Reshaping a minibinder against an acyl carrier protein

Let's begin with the surface that the binder covers. It belongs to an acyl carrier protein from Nocardioides sp., and it is built from helices and a neighbouring stretch of loop. Valine, methionine and leucine give it some hydrophobic character, but it also presents acidic side chains, lysines, and polar groups such as serine, histidine and glutamine.

Here is the target's sequence: MTDLTVKERIRAILADHAKLGTDATALSDTDDLYSAGMTSHASVTVMLACEDEWDIEFPQQMLKKSTFSSVGAIAEALAELEITDESVAS

And here is the starting design, a minibinder of 94 residues: SEEELKRRIQRGLALLRAGDVSEEEERELARLYEEVRREAERRWEELRRFLESLSPEERRRNREEIKDMLAAALFFEDKADEMERLLEELRRSQ

Everything we say about binding is inferred from predicted structures, and neither the structures nor the outcomes come from measurement.

The binder meets the target with its second and third helices. From helix 2, W44 rests against target L63 and K64, while R48 and L51 reach target Q60. From helix 3, K67 and L70 cover the hydrophobic patch around target V44, A71 and L74 sit by target S40, and E77, D78 and D81 gather around target K65. Each variant makes a mutation in the best design so far, which we call the template, and is compared with it.

1. We start with K67I, in helix 3, and by the model this variant is far less likely to bind. The lysine lies against target V44 and L48, so a hydrophobic replacement might seem natural, yet the binder can no longer be placed with confidence. The contacts alone don't explain this. Perhaps the long, flexible lysine can lie across the patch with its charge in water, a fit that the shorter, branched isoleucine cannot copy.

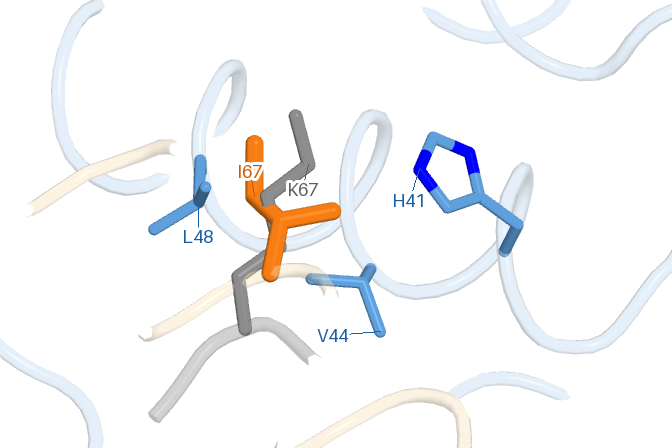
Binder mutation K67I, with the old side chain in gray, the new one in orange, and target H41, V44 and L48 in blue. Only one of the repeated predictions is pictured each time, with dashes for its possible hydrogen bonds; a bond that most other predictions lack is treated as absent in the text.

2. W44D, in helix 2, makes predicted binding far less likely. Tryptophan offers a broad ring to target L63 and K64, and with aspartate there is no reliable bound arrangement. Although target lysines are nearby, a small acid apparently cannot make up for the lost aromatic surface.

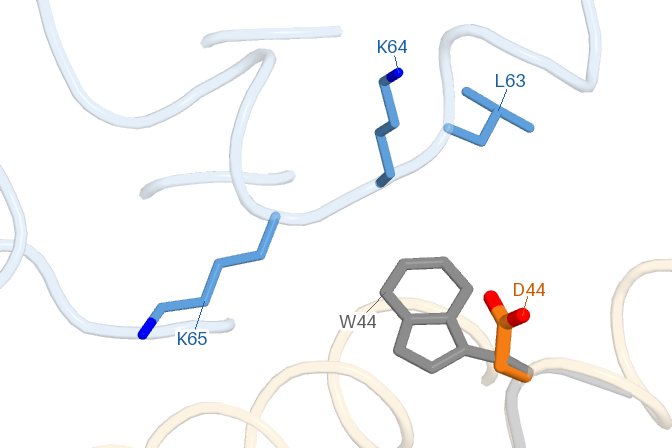
W44D, with the variant laid onto the earlier design's pose, beside target L63, K64 and K65.

3. With L70W, in helix 3, the model finds the design much less likely to bind. The leucine nestles among target V44, M47 and L63, whereas the tryptophan variant has no convincing placement. Both residues are hydrophobic, so the probable difficulty is fitting a large, rigid ring into space that suits a leucine.

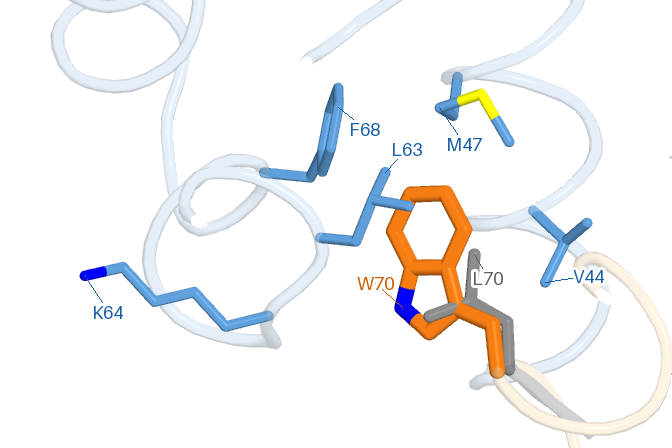
L70W among target V44, M47, L63, K64 and F68.

4. Next door, A71E gives a design that is more likely to bind, by the model. Alanine makes only a backbone hydrogen bond to target S40. Glutamate lies against both S40 and H41 of the target and hydrogen bonds to the histidine, which suggests that this polar spot rewards a longer side chain able to accept a hydrogen bond. A71E goes into the template.

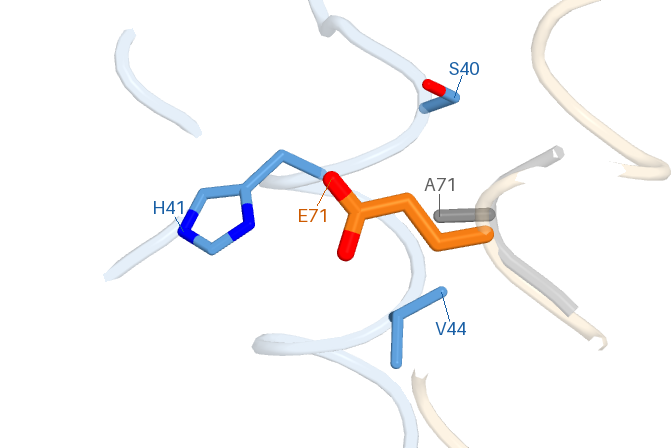
A71E next to target S40, H41 and V44.

5. L70M lowers the predicted likelihood of binding. In the current template, the leucine touches target V44 and M47; methionine keeps V44 but trades M47 for L63. Elsewhere, binder R48 and E52 gain contacts with target Q60, while binder E71 stops resting on target S40 and binder D78 on target Y34 and K65. As with tryptophan, being hydrophobic seems insufficient, and leucine's shape may seat the rest of helix 3 better.

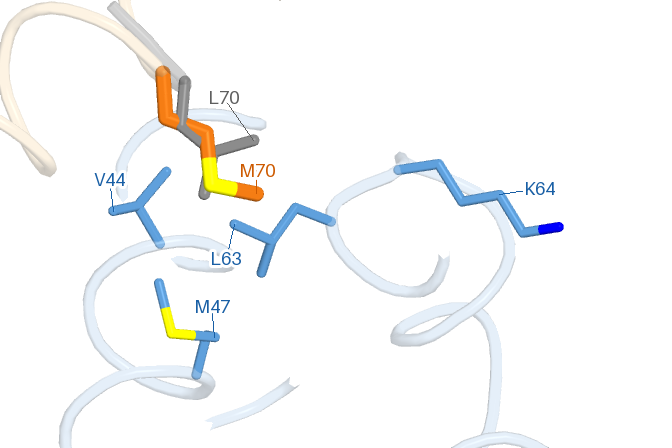
L70M with target V44, M47, L63 and K64.

6. Now take R63A, earlier in helix 3: the model makes it far less likely to bind. The arginine forms a salt bridge with target E51. Alanine has neither the reach nor the charge for that, and the predicted complex becomes uncertain, so this ion pair may be an anchor for the helix.

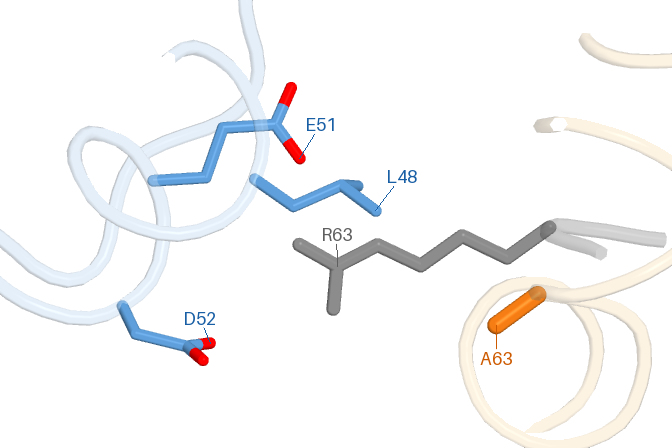
R63A facing target L48, E51 and D52.

7. The E71Q variant is less likely to bind, according to the model. Glutamine still hydrogen bonds to target H41 and adds a bond to its backbone, but its packing moves from target S40 to V44. Some distant contacts go too, including binder W44 with target K64 and binder E77 with target K65, although binder R59 gains a salt bridge with target E51. Since glutamine is nearly the same size as glutamate, we can infer that the charge matters beyond the hydrogen bond itself.

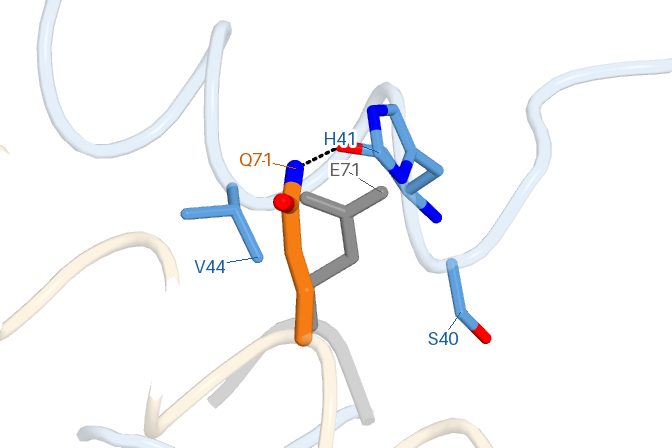
E71Q beside target S40, H41 and V44.

8. L74I, a turn further along helix 3, raises the modelled likelihood of binding. Leucine touches target S40 and K65, and isoleucine keeps both while also reaching target Y34. The side chains have the same volume, so moving the branch closer to the backbone probably gives a closer fit to the tyrosine. The template now carries A71E+L74I.

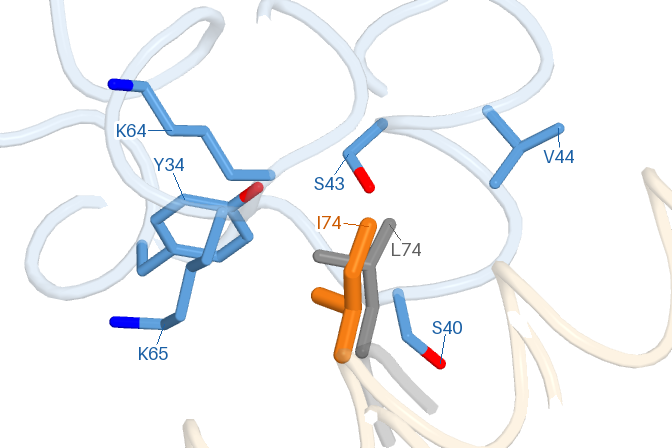
L74I surrounded by target Y34, S40, S43, V44, K64 and K65.

9. The same exchange in helix 2, L51I, leaves the design about as likely to bind, by the model. Either side chain rests against target Q60. Binder R59 picks up packing and a salt bridge with target E57, without evident benefit, and the template keeps its leucine.

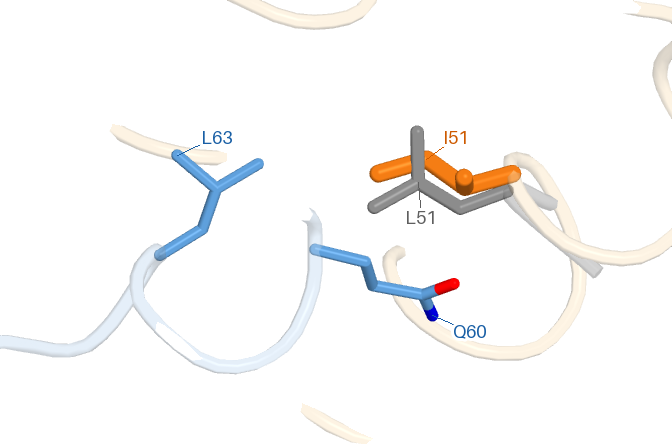
L51I near target Q60 and L63.

10. With E64L, in helix 3, the predicted chance of binding is essentially unchanged. Neither glutamate nor leucine makes lasting contact with the target, which probably explains why so large a change in chemistry counts for so little. The mutation is not carried forward.

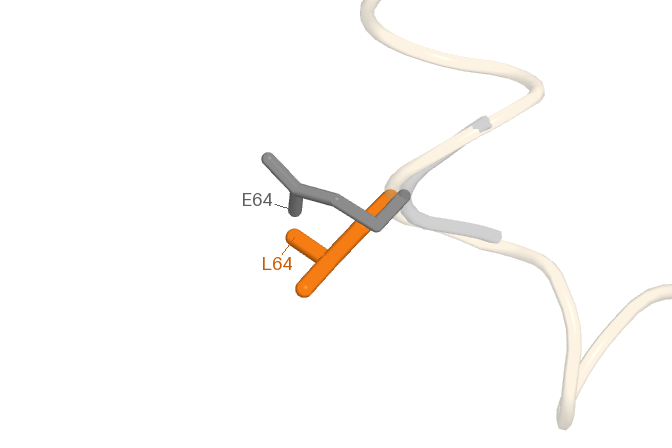
E64L, with no target residue close enough to be drawn.

11. R59K, also in helix 3, is about as likely to bind as the template, in the model's view. Arginine hydrogen bonds to the backbone of target F58, while lysine only grazes target Q60. That bond therefore looks dispensable, at least when the position stays positively charged. Arginine remains in the template.

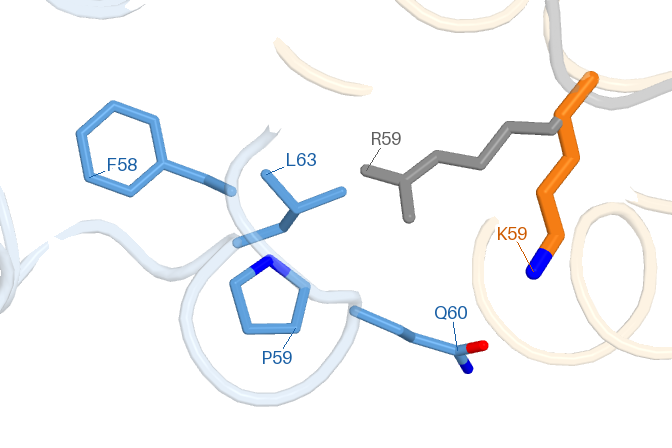
R59K alongside target F58, P59, Q60 and L63.

12. For E71L, the model says binding is far less likely. Leucine lies against target H41 and V44, but it leaves S40 and its side chain cannot hydrogen bond to the histidine. Despite some gains elsewhere, binder K67 also loses target V44, and binder I74 loses target Y34. Hydrophobic contact appears to be a poor substitute for what the carboxylate provides.

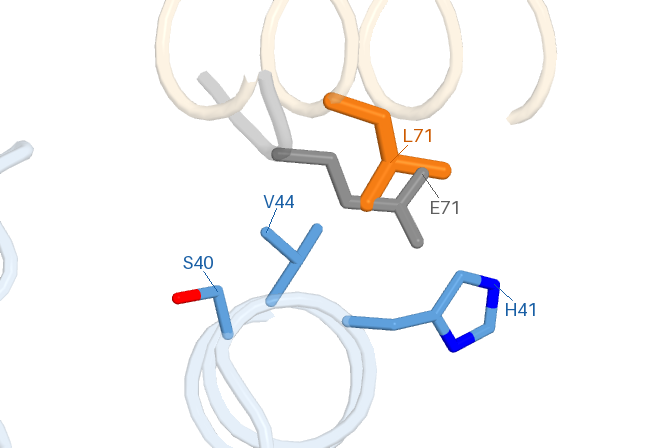
E71L against target S40, H41 and V44.

13. At the same position, E71H leaves the design much less likely to bind, by the model. Histidine touches target S40 and H41 just as glutamate does, but its hydrogen bond goes to S40 instead of H41. Among other losses, the salt bridge from binder R63 to target E51 disappears. Taking alanine, glutamine, leucine and histidine together, the simplest reading is that this site prefers a negatively charged partner for target H41.

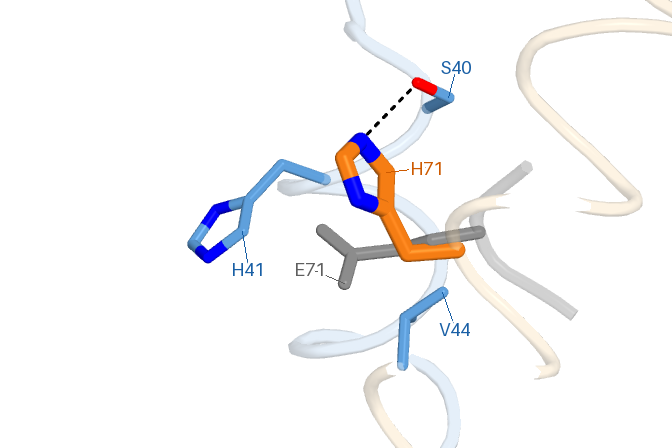
E71H with target S40, H41 and V44.

14. E52K reverses a charge in helix 2 and makes no real difference to the predicted likelihood of binding. Both side chains merely brush target Q60, so the position seems too peripheral for its charge to matter. The template stays as it is.

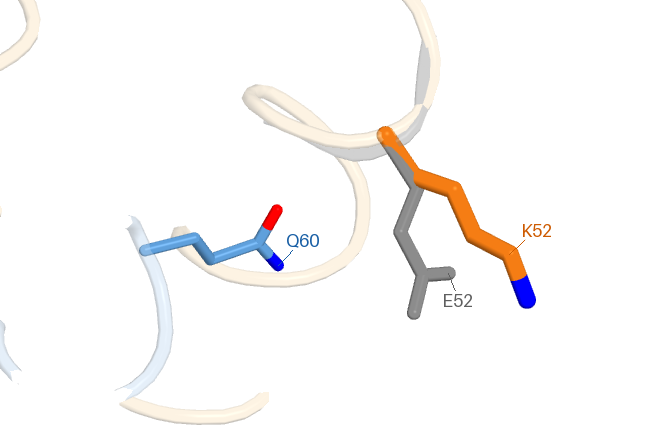
E52K near target Q60.

15. I74A makes the design far less likely to bind, as modelled. Isoleucine spans target Y34, S40 and K65, whereas alanine reaches only S40. The binder shifts on the target: its W44 comes away from target L63 and K64, and its K67 from target V44, while new contacts form with target Q60 and D52. Bulk at binder position 74 thus appears to help hold the whole interface in register.

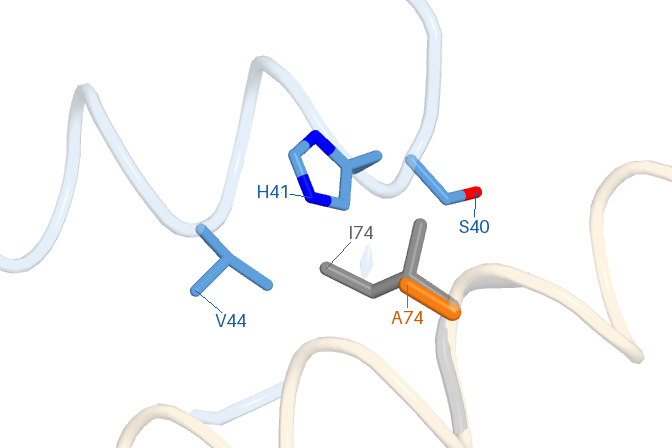
I74A, with the old binder laid onto the new pose, beside target S40, H41 and V44.

16. Back in helix 2, W44Y is more likely to bind, by the model. Tyrosine gives up tryptophan's contact with target L63, stays against K64, and adds a hydrogen bond to the backbone of K65. Meanwhile, binder R63 gains contact with target L48 and a salt bridge with D52, and binder I74 reaches target K64. Recalling aspartate, we can infer that a polar group helps here when an aromatic ring carries it. The template becomes W44Y+A71E+L74I.

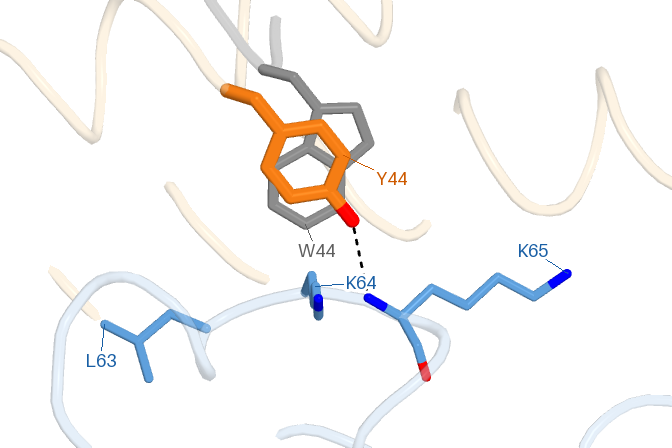
W44Y next to target L63, K64 and K65.

17. With R63E, predicted binding becomes far less likely. The arginine now lies on target L48 and pairs with both E51 and D52. Glutamate would face those acids with a like charge, and the model finds no dependable way to seat the binder. Together with the alanine variant, this points to a need for positive charge here.

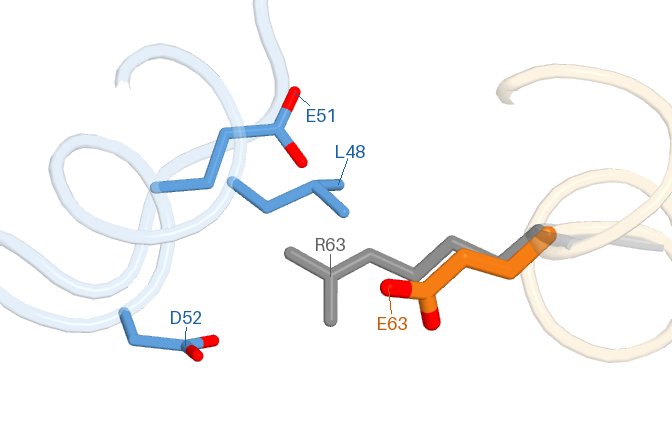
R63E, with the variant laid onto the earlier design's pose, facing target L48, E51 and D52.

18. R48Y, in helix 2, is neither clearly more nor clearly less likely to bind, by the model. Tyrosine keeps arginine's contact with target Q60 and hydrogen bonds to the backbone of target L63, while binder E52 gains a hydrogen bond to Q60. The contacts don't explain why these additions bring no advantage. The template retains arginine.

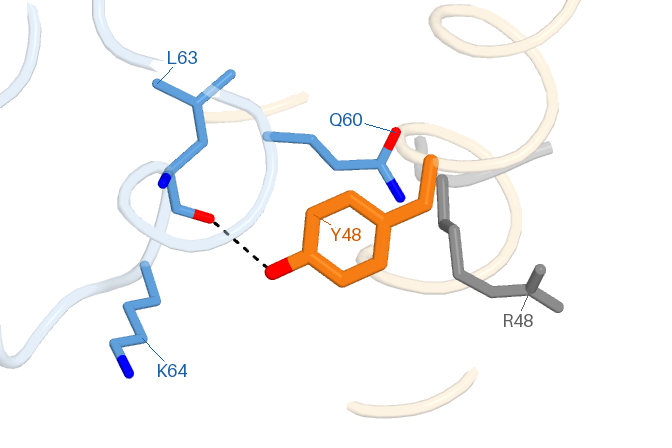
R48Y beside target Q60, L63 and K64.

19. L51I, this time on the template containing Y44, leaves the modelled chance of binding about where it is. Leucine rests on target Q60, whereas isoleucine only skims target Q60 and L63, and binder R59 again gains a salt bridge with target E57. The position seems to tolerate either shape, and leucine stays.

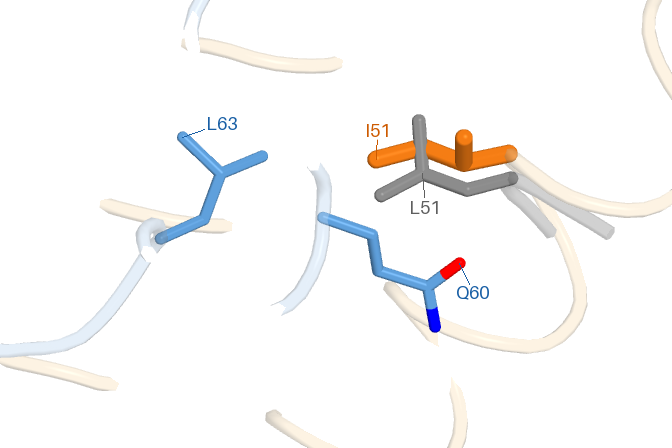
L51I with target Q60 and L63.

The best design overall is therefore W44Y+A71E+L74I. By the model it is far more likely to bind than the starting design, and its interface is predicted with confidence.

Here is its sequence: SEEELKRRIQRGLALLRAGDVSEEEERELARLYEEVRREAERRYEELRRFLESLSPEERRRNREEIKDMLEAAIFFEDKADEMERLLEELRRSQ

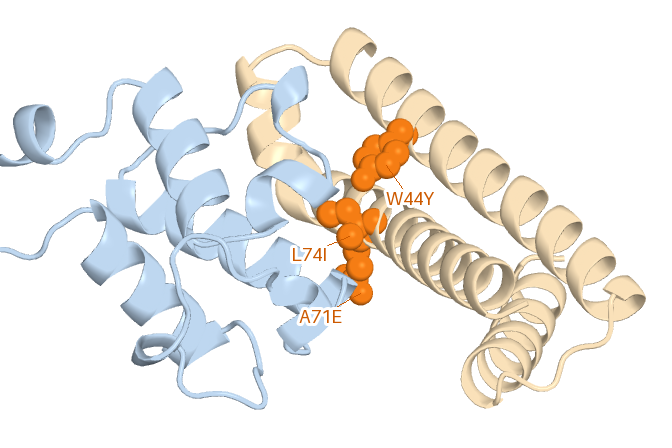
The whole final complex, with the target in pale blue, the binder in pale orange, and the side chains changed by W44Y+A71E+L74I as orange spheres.

So what does this target want from a binder? The predictions favor an interface carried mainly by binder positions 63, 67, 70, 71 and 74 on helix 3, with position 44 on helix 2. They favor arginine at 63, facing target E51 and D52, and lysine at 67, lying across target V44 and L48. Leucine at 70 suits the hydrophobic patch of target V44, M47 and L63, glutamate at 71 partners target H41, and isoleucine at 74 fits between target Y34, S40, K64 and K65. At 44 they favor an aromatic ring, preferably a tyrosine that can hydrogen bond to the target's backbone. Binder E77, D78 and D81 surround target K65, though no variant tests their importance.

The substitutions tried at binder positions 48, 51, 52, 59 and 64 make little predicted difference. What the predictions argue against is removing or reversing the charge at 63, putting isoleucine at 67, exchanging leucine at 70 for methionine or tryptophan, giving up the carboxylate at 71, shrinking 74 to alanine, or replacing the ring at 44 with a small acid.